YbgC is an acyl-CoA thioester hydrolase from the Pseudomonadota, and here it is the target of an antibody Fv. The site of interest combines helical and strand surfaces with neighbouring loops, presenting a mixture of acidic side chains, aliphatic side chains and backbone groups.

Target sequence: MTLRVYYEDTDLAGIVYYANYLKFIERGRTEYVREIGLDQTKLKADQGIVFAVRRVEADYLAPAKFDDVLDVVTTLERASGARLVMRQVVERGGAVLFEALVTLVALSETGAPARLPAEIRQALS

Starting Fv: VH: EVQLQQSGAELVRPGASVKLSCTASGFSFTLNYLHWVKQRPEQGLEWIGRISPGSGKTEYDPSFQGKATITADTSSNTAYLELSSLTSEDTAVYYCTRTNLSLNFYFVYWGQGTSVTVSS VL: DIQMTQSPASLSASVGETVTITCRASGNVSSYVAWYQQKQGKSPQLLVYNANNLYDGVPSRFSGSGSGTQYSLKINSLQPEDFGSYYCQHGHGSRGYTFGGGTKLEVK

Here is the predicted structure of the unmutated complex.
Amino acid sequence: MTLRVYYEDTDLAGIVYYANYLKFIERGRTEYVREIGLDQTKLKADQGIVFAVRRVEADYLAPAKFDDVLDVVTTLERASGARLVMRQVVERGGAVLFEALVTLVALSETGAPARLPAEIRQALS
Amino acid sequence: EVQLQQSGAELVRPGASVKLSCTASGFSFTLNYLHWVKQRPEQGLEWIGRISPGSGKTEYDPSFQGKATITADTSSNTAYLELSSLTSEDTAVYYCTRTNLSLNFYFVYWGQGTSVTVSS
Amino acid sequence: DIQMTQSPASLSASVGETVTITCRASGNVSSYVAWYQQKQGKSPQLLVYNANNLYDGVPSRFSGSGSGTQYSLKINSLQPEDFGSYYCQHGHGSRGYTFGGGTKLEVK
């Protein structure tokens, strides 16, 4: 997933405000899920399952600046029980600027952890 | 056990079309990209394209646009490669191969290959 | 789009020798590089991913290295089963998938 840095994404130091990387990688996860054919709206409607972020572990390796073109690369690292772990990397021209491990939890209609759909659990075999 | 079982060898005439199949087992067919790779005799590997079986989304190398059509049938866990307007340059072994969601840039599992011979 | 220039195209070596195969990318590929072995009449097999990680079951005499645009596969103390063809590969969702031209490793 590709995006461009706008002035609204930067802070007084002229670089992307650290929290905006979380917005960038959220867009990356949304497009990744869409591309592989996992319909989050249908999952909610059919099985009552939604995903929530439980944990983000991030490293800020180099700054992004106004008008940079960035790539968000998403990899599904683990899937077990009610949890998914995704590795997400933000790059500029092949250079890594930001890296995160994001833990997602499947939740039921009641807000309790729900078992991942079987197709997701089997995706890493 | 992950397996990619490809269809048998094809002997075809120039100008015809051929449709190759790759049947998958032992993994989530809908969530893993399936790729096709061409290898001409005594030559290297050429990436043709990929399909996401769950979304139906395809992507092709520019040199195979108009030559190759990749489809998938999720009910039978089978991907297809159709090659049109065959010429002698299409004589090759065609592999189906799979990335993994954790190794999604690398070809982890390979089918046995299907030989296509274009002969007048 | 990225091109992978692999060298040498062919290589003769004896059992017990150490050989190195190289790939140059036309641009920075951030270590998204893999190496494959293909024995005659067989499908390719993954050896190395992410430039320097050995795939499961691959002997430790194989090693990958490199960064940026320059990458190498090293085979220490060649064994009889190591002869065949080797390919580097780069893949990225926005840049497609590209193989190097290959290296045929033959017994001397």
């Amino acid at each position: 997933m590709t995006l461009r840095v706008y002035y609204e994404d930067t802070d007084l130091a002229g670089i992307v405000y650290y929290a905006n990387y979380l917005k960038f990688i959220e867009r990356g996860r949304t497009e990744y899920v869409r591309e592989i054919g996992l319909d989050q709206t249908k999952l909610k409607a059919d099985q009552g399952i939604v995903f929530a972020v439980r944990r983000v572990e991030a490293d800020y390796l180099a700054p992004a600046k106004f008008d940079d073109v960035l790539d968000v690369v998403t990899t599904l690292e683990r899937a077990s029980g009610a949890r998914l772990v995704m590795r997400q990397v933000v790059e500029r021209g092949g250079a890594v600027l930001f890296e995160a491990l994001v833990t997602l939890v499947a939740l039921s209609e009641t807000g309790a952890p729900a078992r991942l759909p079987a197709e997701i659990r089997q995706a890493l075999s | 056990e992950v397996q990619l079982q490809q269809s048998g060898a094809e002997l075809v005439r120039p100008g015809a079309s051929v449709k190759l199949s790759c049947t998958a087992s032992g993994f989530s067919f809908t969530l893993n990209y399936l790729h096709w790779v061409k290898q001409r005799p005594e030559q290297g590997l050429e990436w043709i394209g990929r399909i996401s079986p769950g979304s139906g989304k395809t992507e092709y190398d520019p040199s195979f646009q108009g030559k190759a059509t990749i489809t998938a049938d999720t009910s039978s866990n089978t991907a297809y490669l159709e090659l049109s307007s065959l010429t002698s340059e299409d004589t090759a072994v065609y592999y189906c191969t799979r990335t993994n969601l954790s190794l999604n840039f690398y070809f982890v599992y390979w089918g046995q290959g299907t030989s296509v011979t274009v002969s007048s | 789009d990225i091109q992978m220039t692999q060298s040498p195209a062919s290589l003769s070596a004896s059992v017990g020798e150490t050989v190195t195969i190289t790939c140059r990318a036309s641009g920075n590929v951030s270590s998204y590089v893999a190496w494959y072995q293909q024995k005659q009449g067989k499908s390719p097999q993954l050896l190395v991913y992410n430039a320097n990680n050995l795939y499961d079951g691959v002997p430790s005499r194989f090693s990958g290295s490199g960064s940026g645009t320059q990458y190498s596969l090293k085979i220490n103390s060649l064994q009889p089963e190591d002869f065949g063809s080797y390919y580097c590969q780069h893949g990225h969702g926005s840049r497609g998938y590209t193989f190097g031209g290959g290296t045929k490793l033959e017994v001397k």

Residues are numbered sequentially along each chain, not by an antibody convention. All structures and effects come from comparing computed models of the interface, not from measurement. The starting Fv, which has no reliably modelled position on YbgC, is the current lead until a variant improves on it.

Heavy-chain Ser55His, in CDR-H2, is predicted to be deleterious. A small hydroxyl side chain gives way to an imidazole ring, but neither design docks with confidence, so no contact can be blamed.

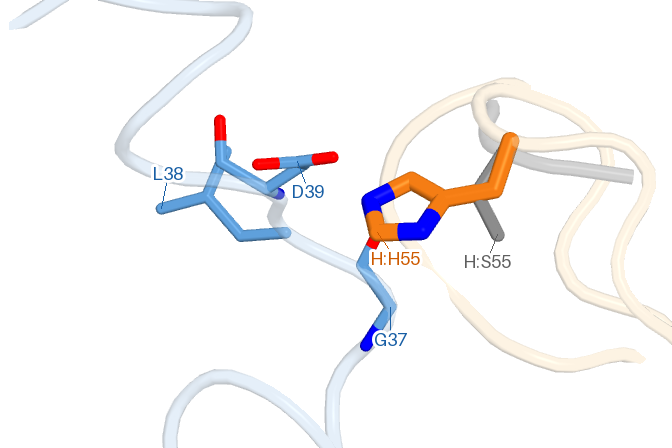
Heavy-chain Ser55His near target Gly37, Leu38 and Asp39, with the old binder laid onto the new pose (old side chain gray, new orange, target residues blue). Each close-up shows one of several predicted models, with close polar atoms joined by dashes; a bond that most other predictions lack is treated as absent in the text.

For heavy-chain Arg98Glu, at the base of CDR-H3, the predicted effect is also deleterious. Reversing the charge may be unwelcome near an acidic surface, although without a dependable pose this is conjecture.

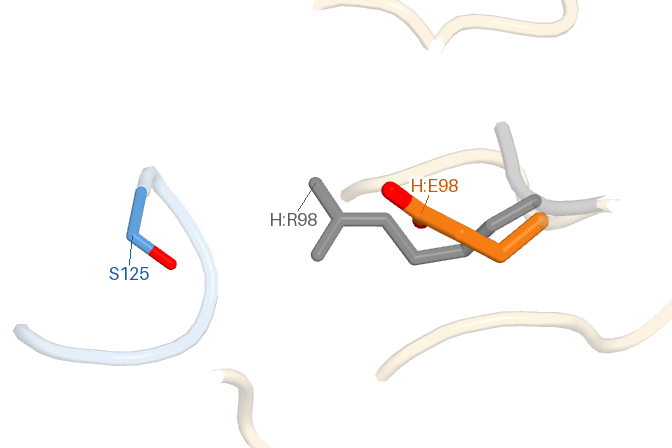
Heavy-chain Arg98Glu with target Ser125.

Pairing heavy-chain Ser52Asn in CDR-H2 with Ser102Ala in CDR-H3 is predicted to be deleterious. One swap introduces an amide and the other removes a hydroxyl. The complex remains ill defined, and their effects cannot be separated.

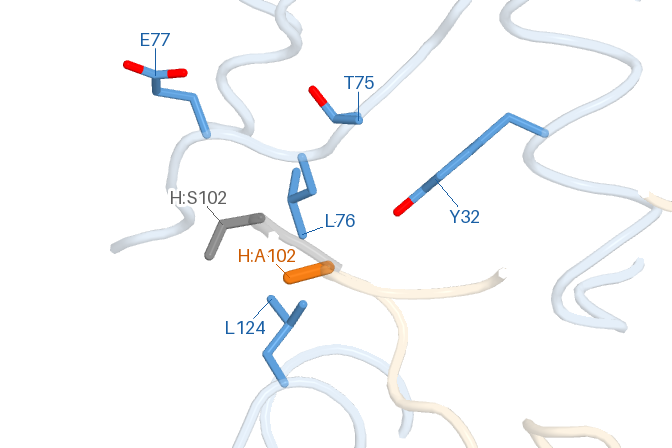
Heavy-chain Ser102Ala with target Tyr32, Thr75, Leu76, Glu77 and Leu124.

A variant with heavy-chain Ser28Arg in CDR-H1 and Asn104Pro in CDR-H3 likewise comes out as deleterious. It adds a long cation to one loop and constrains the other, again with no trustworthy geometry to explain the result.

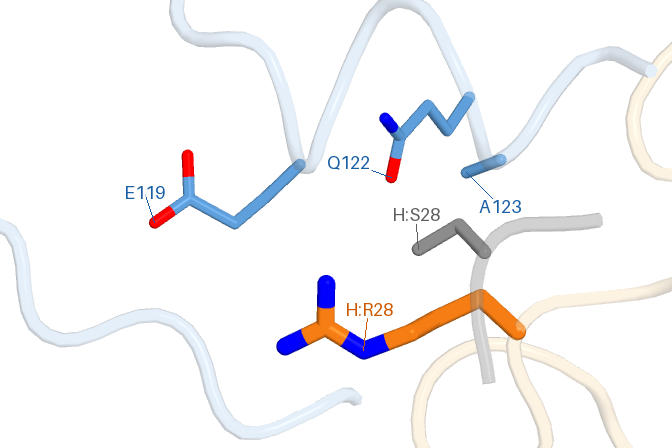
Heavy-chain Ser28Arg with target Glu119, Gln122 and Ala123.

Heavy-chain Gly54Ser is predicted to be deleterious. Glycine permits backbone angles that other residues adopt reluctantly, which may matter to CDR-H2, but the docking is still uncertain. The starting Fv remains the current lead.

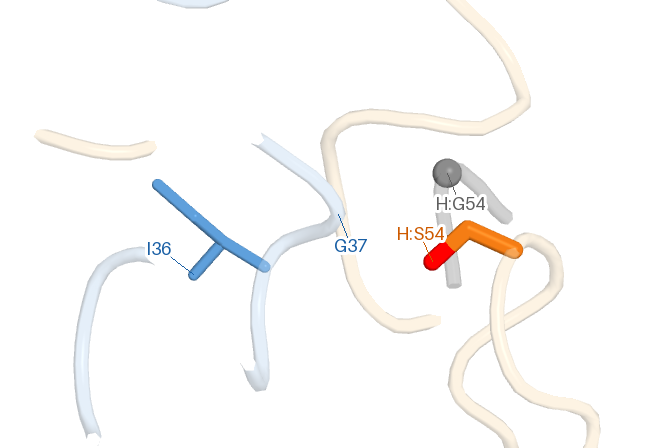
Heavy-chain Gly54Ser with target Ile36 and Gly37.

Heavy-chain Ser52Pro is predicted to be beneficial, and this variant becomes the current lead. The Fv now takes up a well-defined position, with the proline ring resting against Glu35 in a target helix. Proline restricts the backbone and may hold CDR-H2 in a shape suited to that surface. Asparagine offers no such constraint, though it was tried here only alongside another swap.

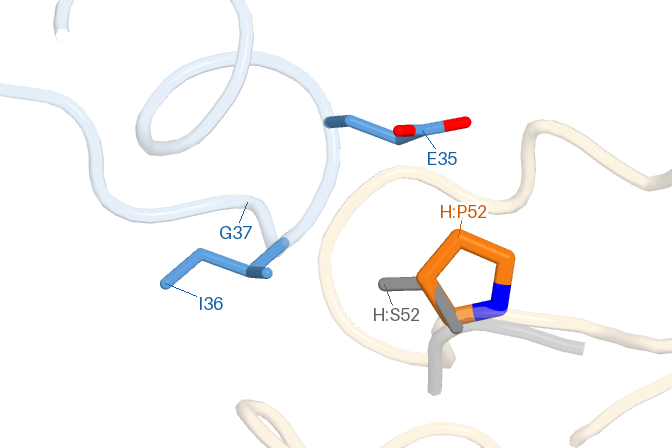
Heavy-chain Ser52Pro with target Glu35, Ile36 and Gly37.

Together, heavy-chain Ser102Asp and Asn104Pro are predicted to be neutral, and neither is kept. In the current lead, heavy-chain Leu101 and Ser102 form main-chain hydrogen bonds with the backbone of target Leu76, while heavy-chain Asn104 bonds to the backbone of target Thr74. The variant loses these bonds. Instead, the aspartate lies against target Leu124, the proline against target Thr75, and light-chain His92 against target Glu91. The new packing apparently offsets the lost bonding to the strand.

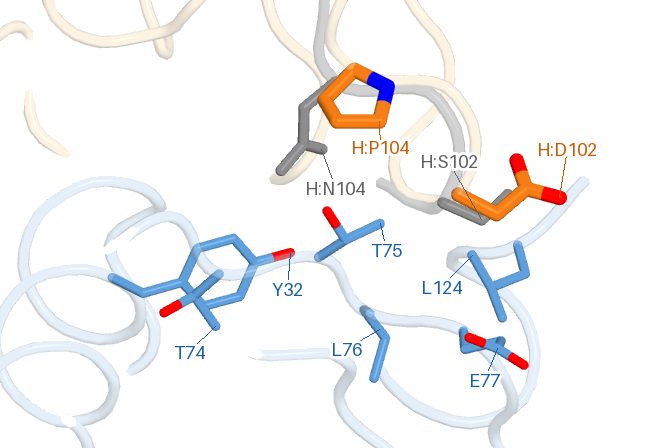
Heavy-chain Ser102Asp and Asn104Pro with target Thr74, Thr75, Leu76 and Leu124.

In CDR-L1, light-chain Ser30Gly has a beneficial predicted effect and is carried forward. The serine hydrogen-bonds to the backbone of Gly94 in a target loop, whereas the new glycine only grazes that residue. The contacts alone do not explain the gain; a smaller, more flexible residue may let the two loops meet with less strain.

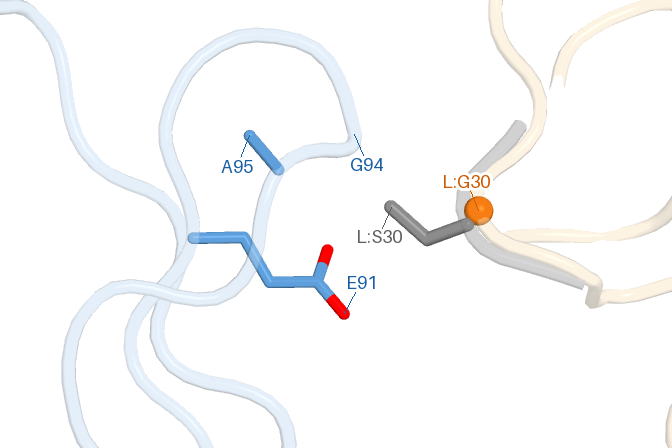
Light-chain Ser30Gly with target Glu91, Gly94 and Ala95.

The combination of heavy-chain Asn100Thr and Asn104Gln is predicted to be beneficial, and both swaps join the current lead. Where heavy-chain Asn100 merely brushes target Leu124 and Ser125, threonine settles against the latter. The glutamine, one methylene longer than asparagine, retains the hydrogen bond to the backbone of target Thr74 and adds one to target Thr75.

Their surroundings also rearrange. Heavy-chain Leu101 transfers its main-chain bond from target Leu76 to target Ala123, and heavy-chain Arg98 gains a bond to the backbone of that alanine as heavy-chain Asn32 loses one. Heavy-chain Ser28 comes to rest on target Glu119. The longer reach of the amide is a plausible contributor, but the benefit belongs to the pair.

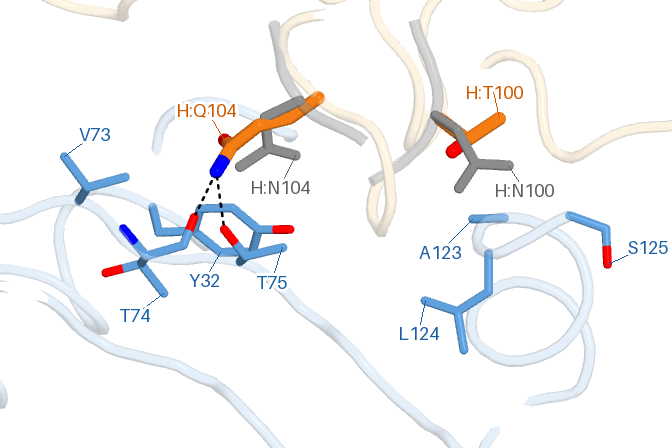
Heavy-chain Asn100Thr and Asn104Gln with target Thr74, Thr75, Ala123, Leu124 and Ser125.

Heavy-chain Thr30Ile, in CDR-H1, is predicted to be deleterious and is set aside. Threonine makes glancing contact with target Ile36 and Glu119, and isoleucine keeps only the former. In CDR-H3, heavy-chain Leu101 and Ser102 lose their hydrogen bonds to the backbone of target Ala123 and Leu124, respectively. The added hydrocarbon seems to find little to bury against while disturbing the neighbouring loop.

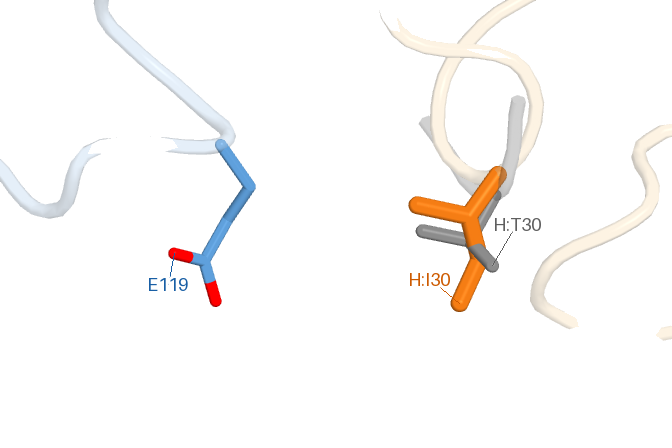
Heavy-chain Thr30Ile with target Glu119.

With light-chain Arg95Val, in CDR-L3, the prediction is strongly deleterious, so the arginine stays. It only skims target Asp71, Glu91 and Gly94, and valine makes no persistent contact with the target. Such light contacts hardly account for so large an effect. Because electrostatic attraction does not require close packing, one reasonable inference is that the positive charge complements the nearby carboxylates; the branched valine might also distort the loop.

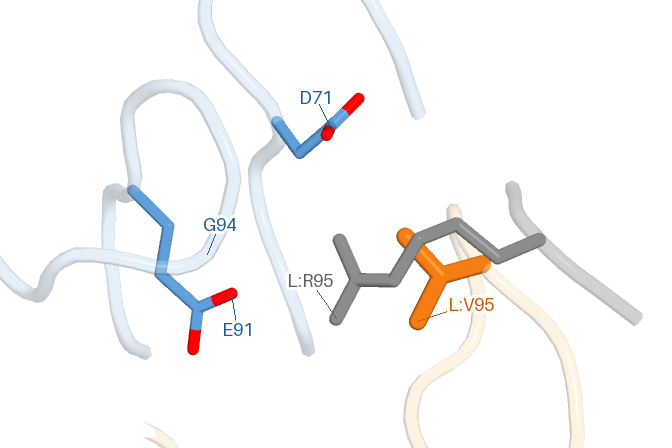
Light-chain Arg95Val with target Asp71, Glu91 and Gly94.

Heavy-chain Gly54Met with Leu101Glu is predicted to be strongly deleterious, and both are discarded. In the current lead, the glycine lies just within reach of target Ile36 and Gly37. The leucine nestles among target Ile36, Leu76 and Ala123, with a main-chain bond to the last. The variant can no longer be placed reliably on YbgC. Burying a carboxylate among aliphatic groups could be costly, as could giving up a glycine where serine was also unfavourable, but neither cause is isolated.

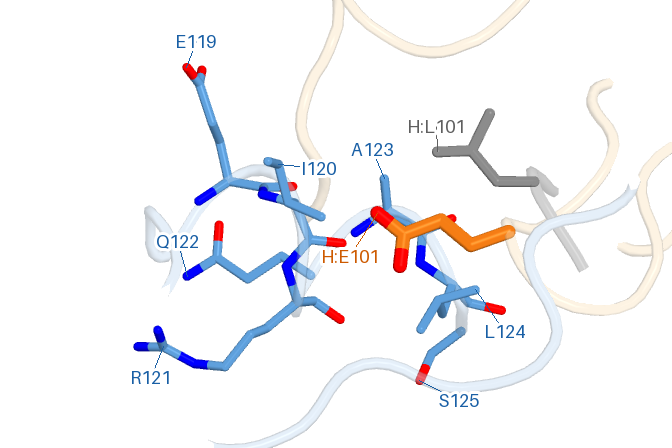
Heavy-chain Leu101Glu with target Glu119 through Ser125, the variant laid onto the earlier design's pose.

On its own, heavy-chain Leu101Asn is predicted to be neutral, leaving the current lead unchanged. Of the leucine's packing partners, asparagine retains only target Leu76, with which it also forms a main-chain bond. It adds a hydrogen bond to target Tyr32 and bonds to the backbone of target Ala123. Elsewhere, heavy-chain Ser28 and Leu31 lose their packing against target Glu119 and Ile120, respectively, and heavy-chain Arg98 loses its bond to target Ala123. An uncharged polar residue thus appears tolerable here when it finds partners, with gains and losses roughly cancelling.

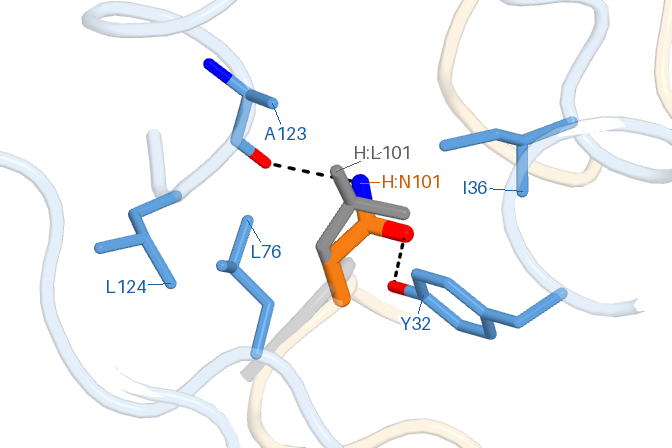
Heavy-chain Leu101Asn with target Tyr32, Ile36, Leu76, Ala123 and Leu124.

The variant bearing heavy-chain Ser28Thr and Phe105Tyr is predicted to be beneficial and becomes the current lead. Serine simply rests on target Glu119, whereas threonine lies against both target Glu119 and Ala123 and hydrogen-bonds to their backbones. Its methyl group may add packing while orienting the hydroxyl. The tyrosine covers target Val73 just as phenylalanine does. Heavy-chain Asn32 regains its bond to target Ala123, while heavy-chain Leu101 and Ser102 lose theirs to target Ala123 and Leu124, and heavy-chain Tyr109 leaves target Ser125. The more visible gain is at the threonine, but neither swap is tested alone.

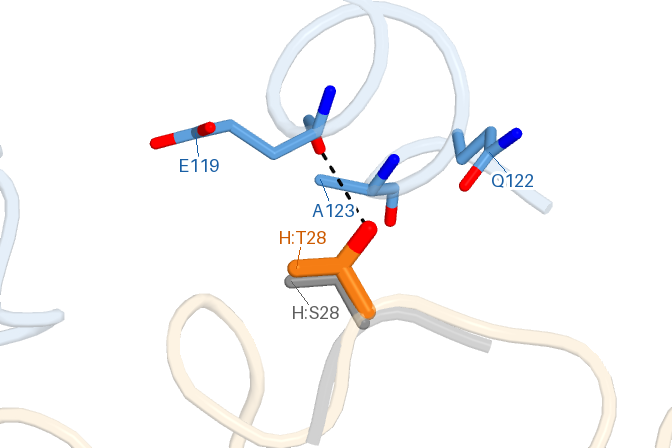
Heavy-chain Ser28Thr with target Glu119, Gln122 and Ala123.

This variant is the best overall, with a confidently modelled interface predicted to be far better than that of the starting Fv. It carries heavy-chain Ser28Thr, Ser52Pro, Asn100Thr, Asn104Gln and Phe105Tyr, together with light-chain Ser30Gly.

Final Fv: VH: EVQLQQSGAELVRPGASVKLSCTASGFTFTLNYLHWVKQRPEQGLEWIGRIPPGSGKTEYDPSFQGKATITADTSSNTAYLELSSLTSEDTAVYYCTRTTLSLQYYFVYWGQGTSVTVSS VL: DIQMTQSPASLSASVGETVTITCRASGNVGSYVAWYQQKQGKSPQLLVYNANNLYDGVPSRFSGSGSGTQYSLKINSLQPEDFGSYYCQHGHGSRGYTFGGGTKLEVK

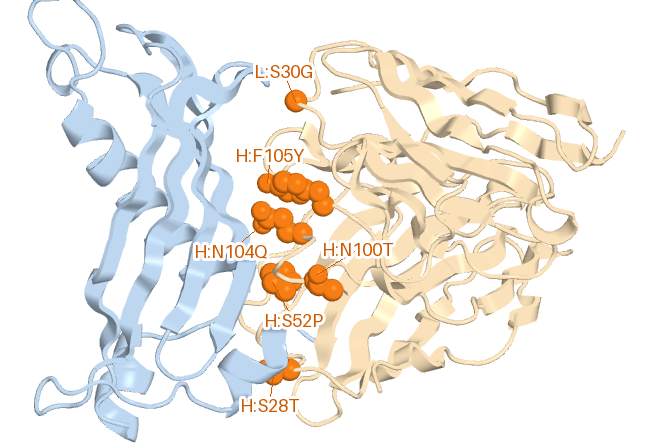
The whole final complex, with the target pale blue, the binder pale orange and side chains that differ from the start as orange spheres.

Against YbgC, the predictions favour a binder that partners exposed carboxylates and backbone groups while covering the aliphatic surface between them. Target Glu35 is met by heavy-chain Pro52, the swap with which a defined pose first appears, along with a salt bridge from heavy-chain Arg50 and hydrogen bonds from heavy-chain Tyr33 and Ser55. The target stretch from Glu119 to Ser125 takes hydrogen bonds to its backbone from heavy-chain Thr28, Asn32 and Arg98. Heavy-chain Leu31 and Leu101 supply nonpolar cover around target Ile36, Leu76, Ile120 and Ala123, although asparagine serves about as well at heavy-chain position 101.

Along the target strands, the models favour a long amide at heavy-chain position 104 and an aromatic ring at 105. Light-chain Tyr32, His92 and Ser94 provide polar partners for target Asp71 and Glu91, with light-chain Arg95 nearby. Glycine is preferred at light-chain position 30 and heavy-chain position 54. The predictions argue against trading light-chain Arg95 for a nonpolar residue, adding bulk at heavy-chain positions 30, 54 or 55, and, more tentatively, placing a carboxylate at heavy-chain positions 98 or 101.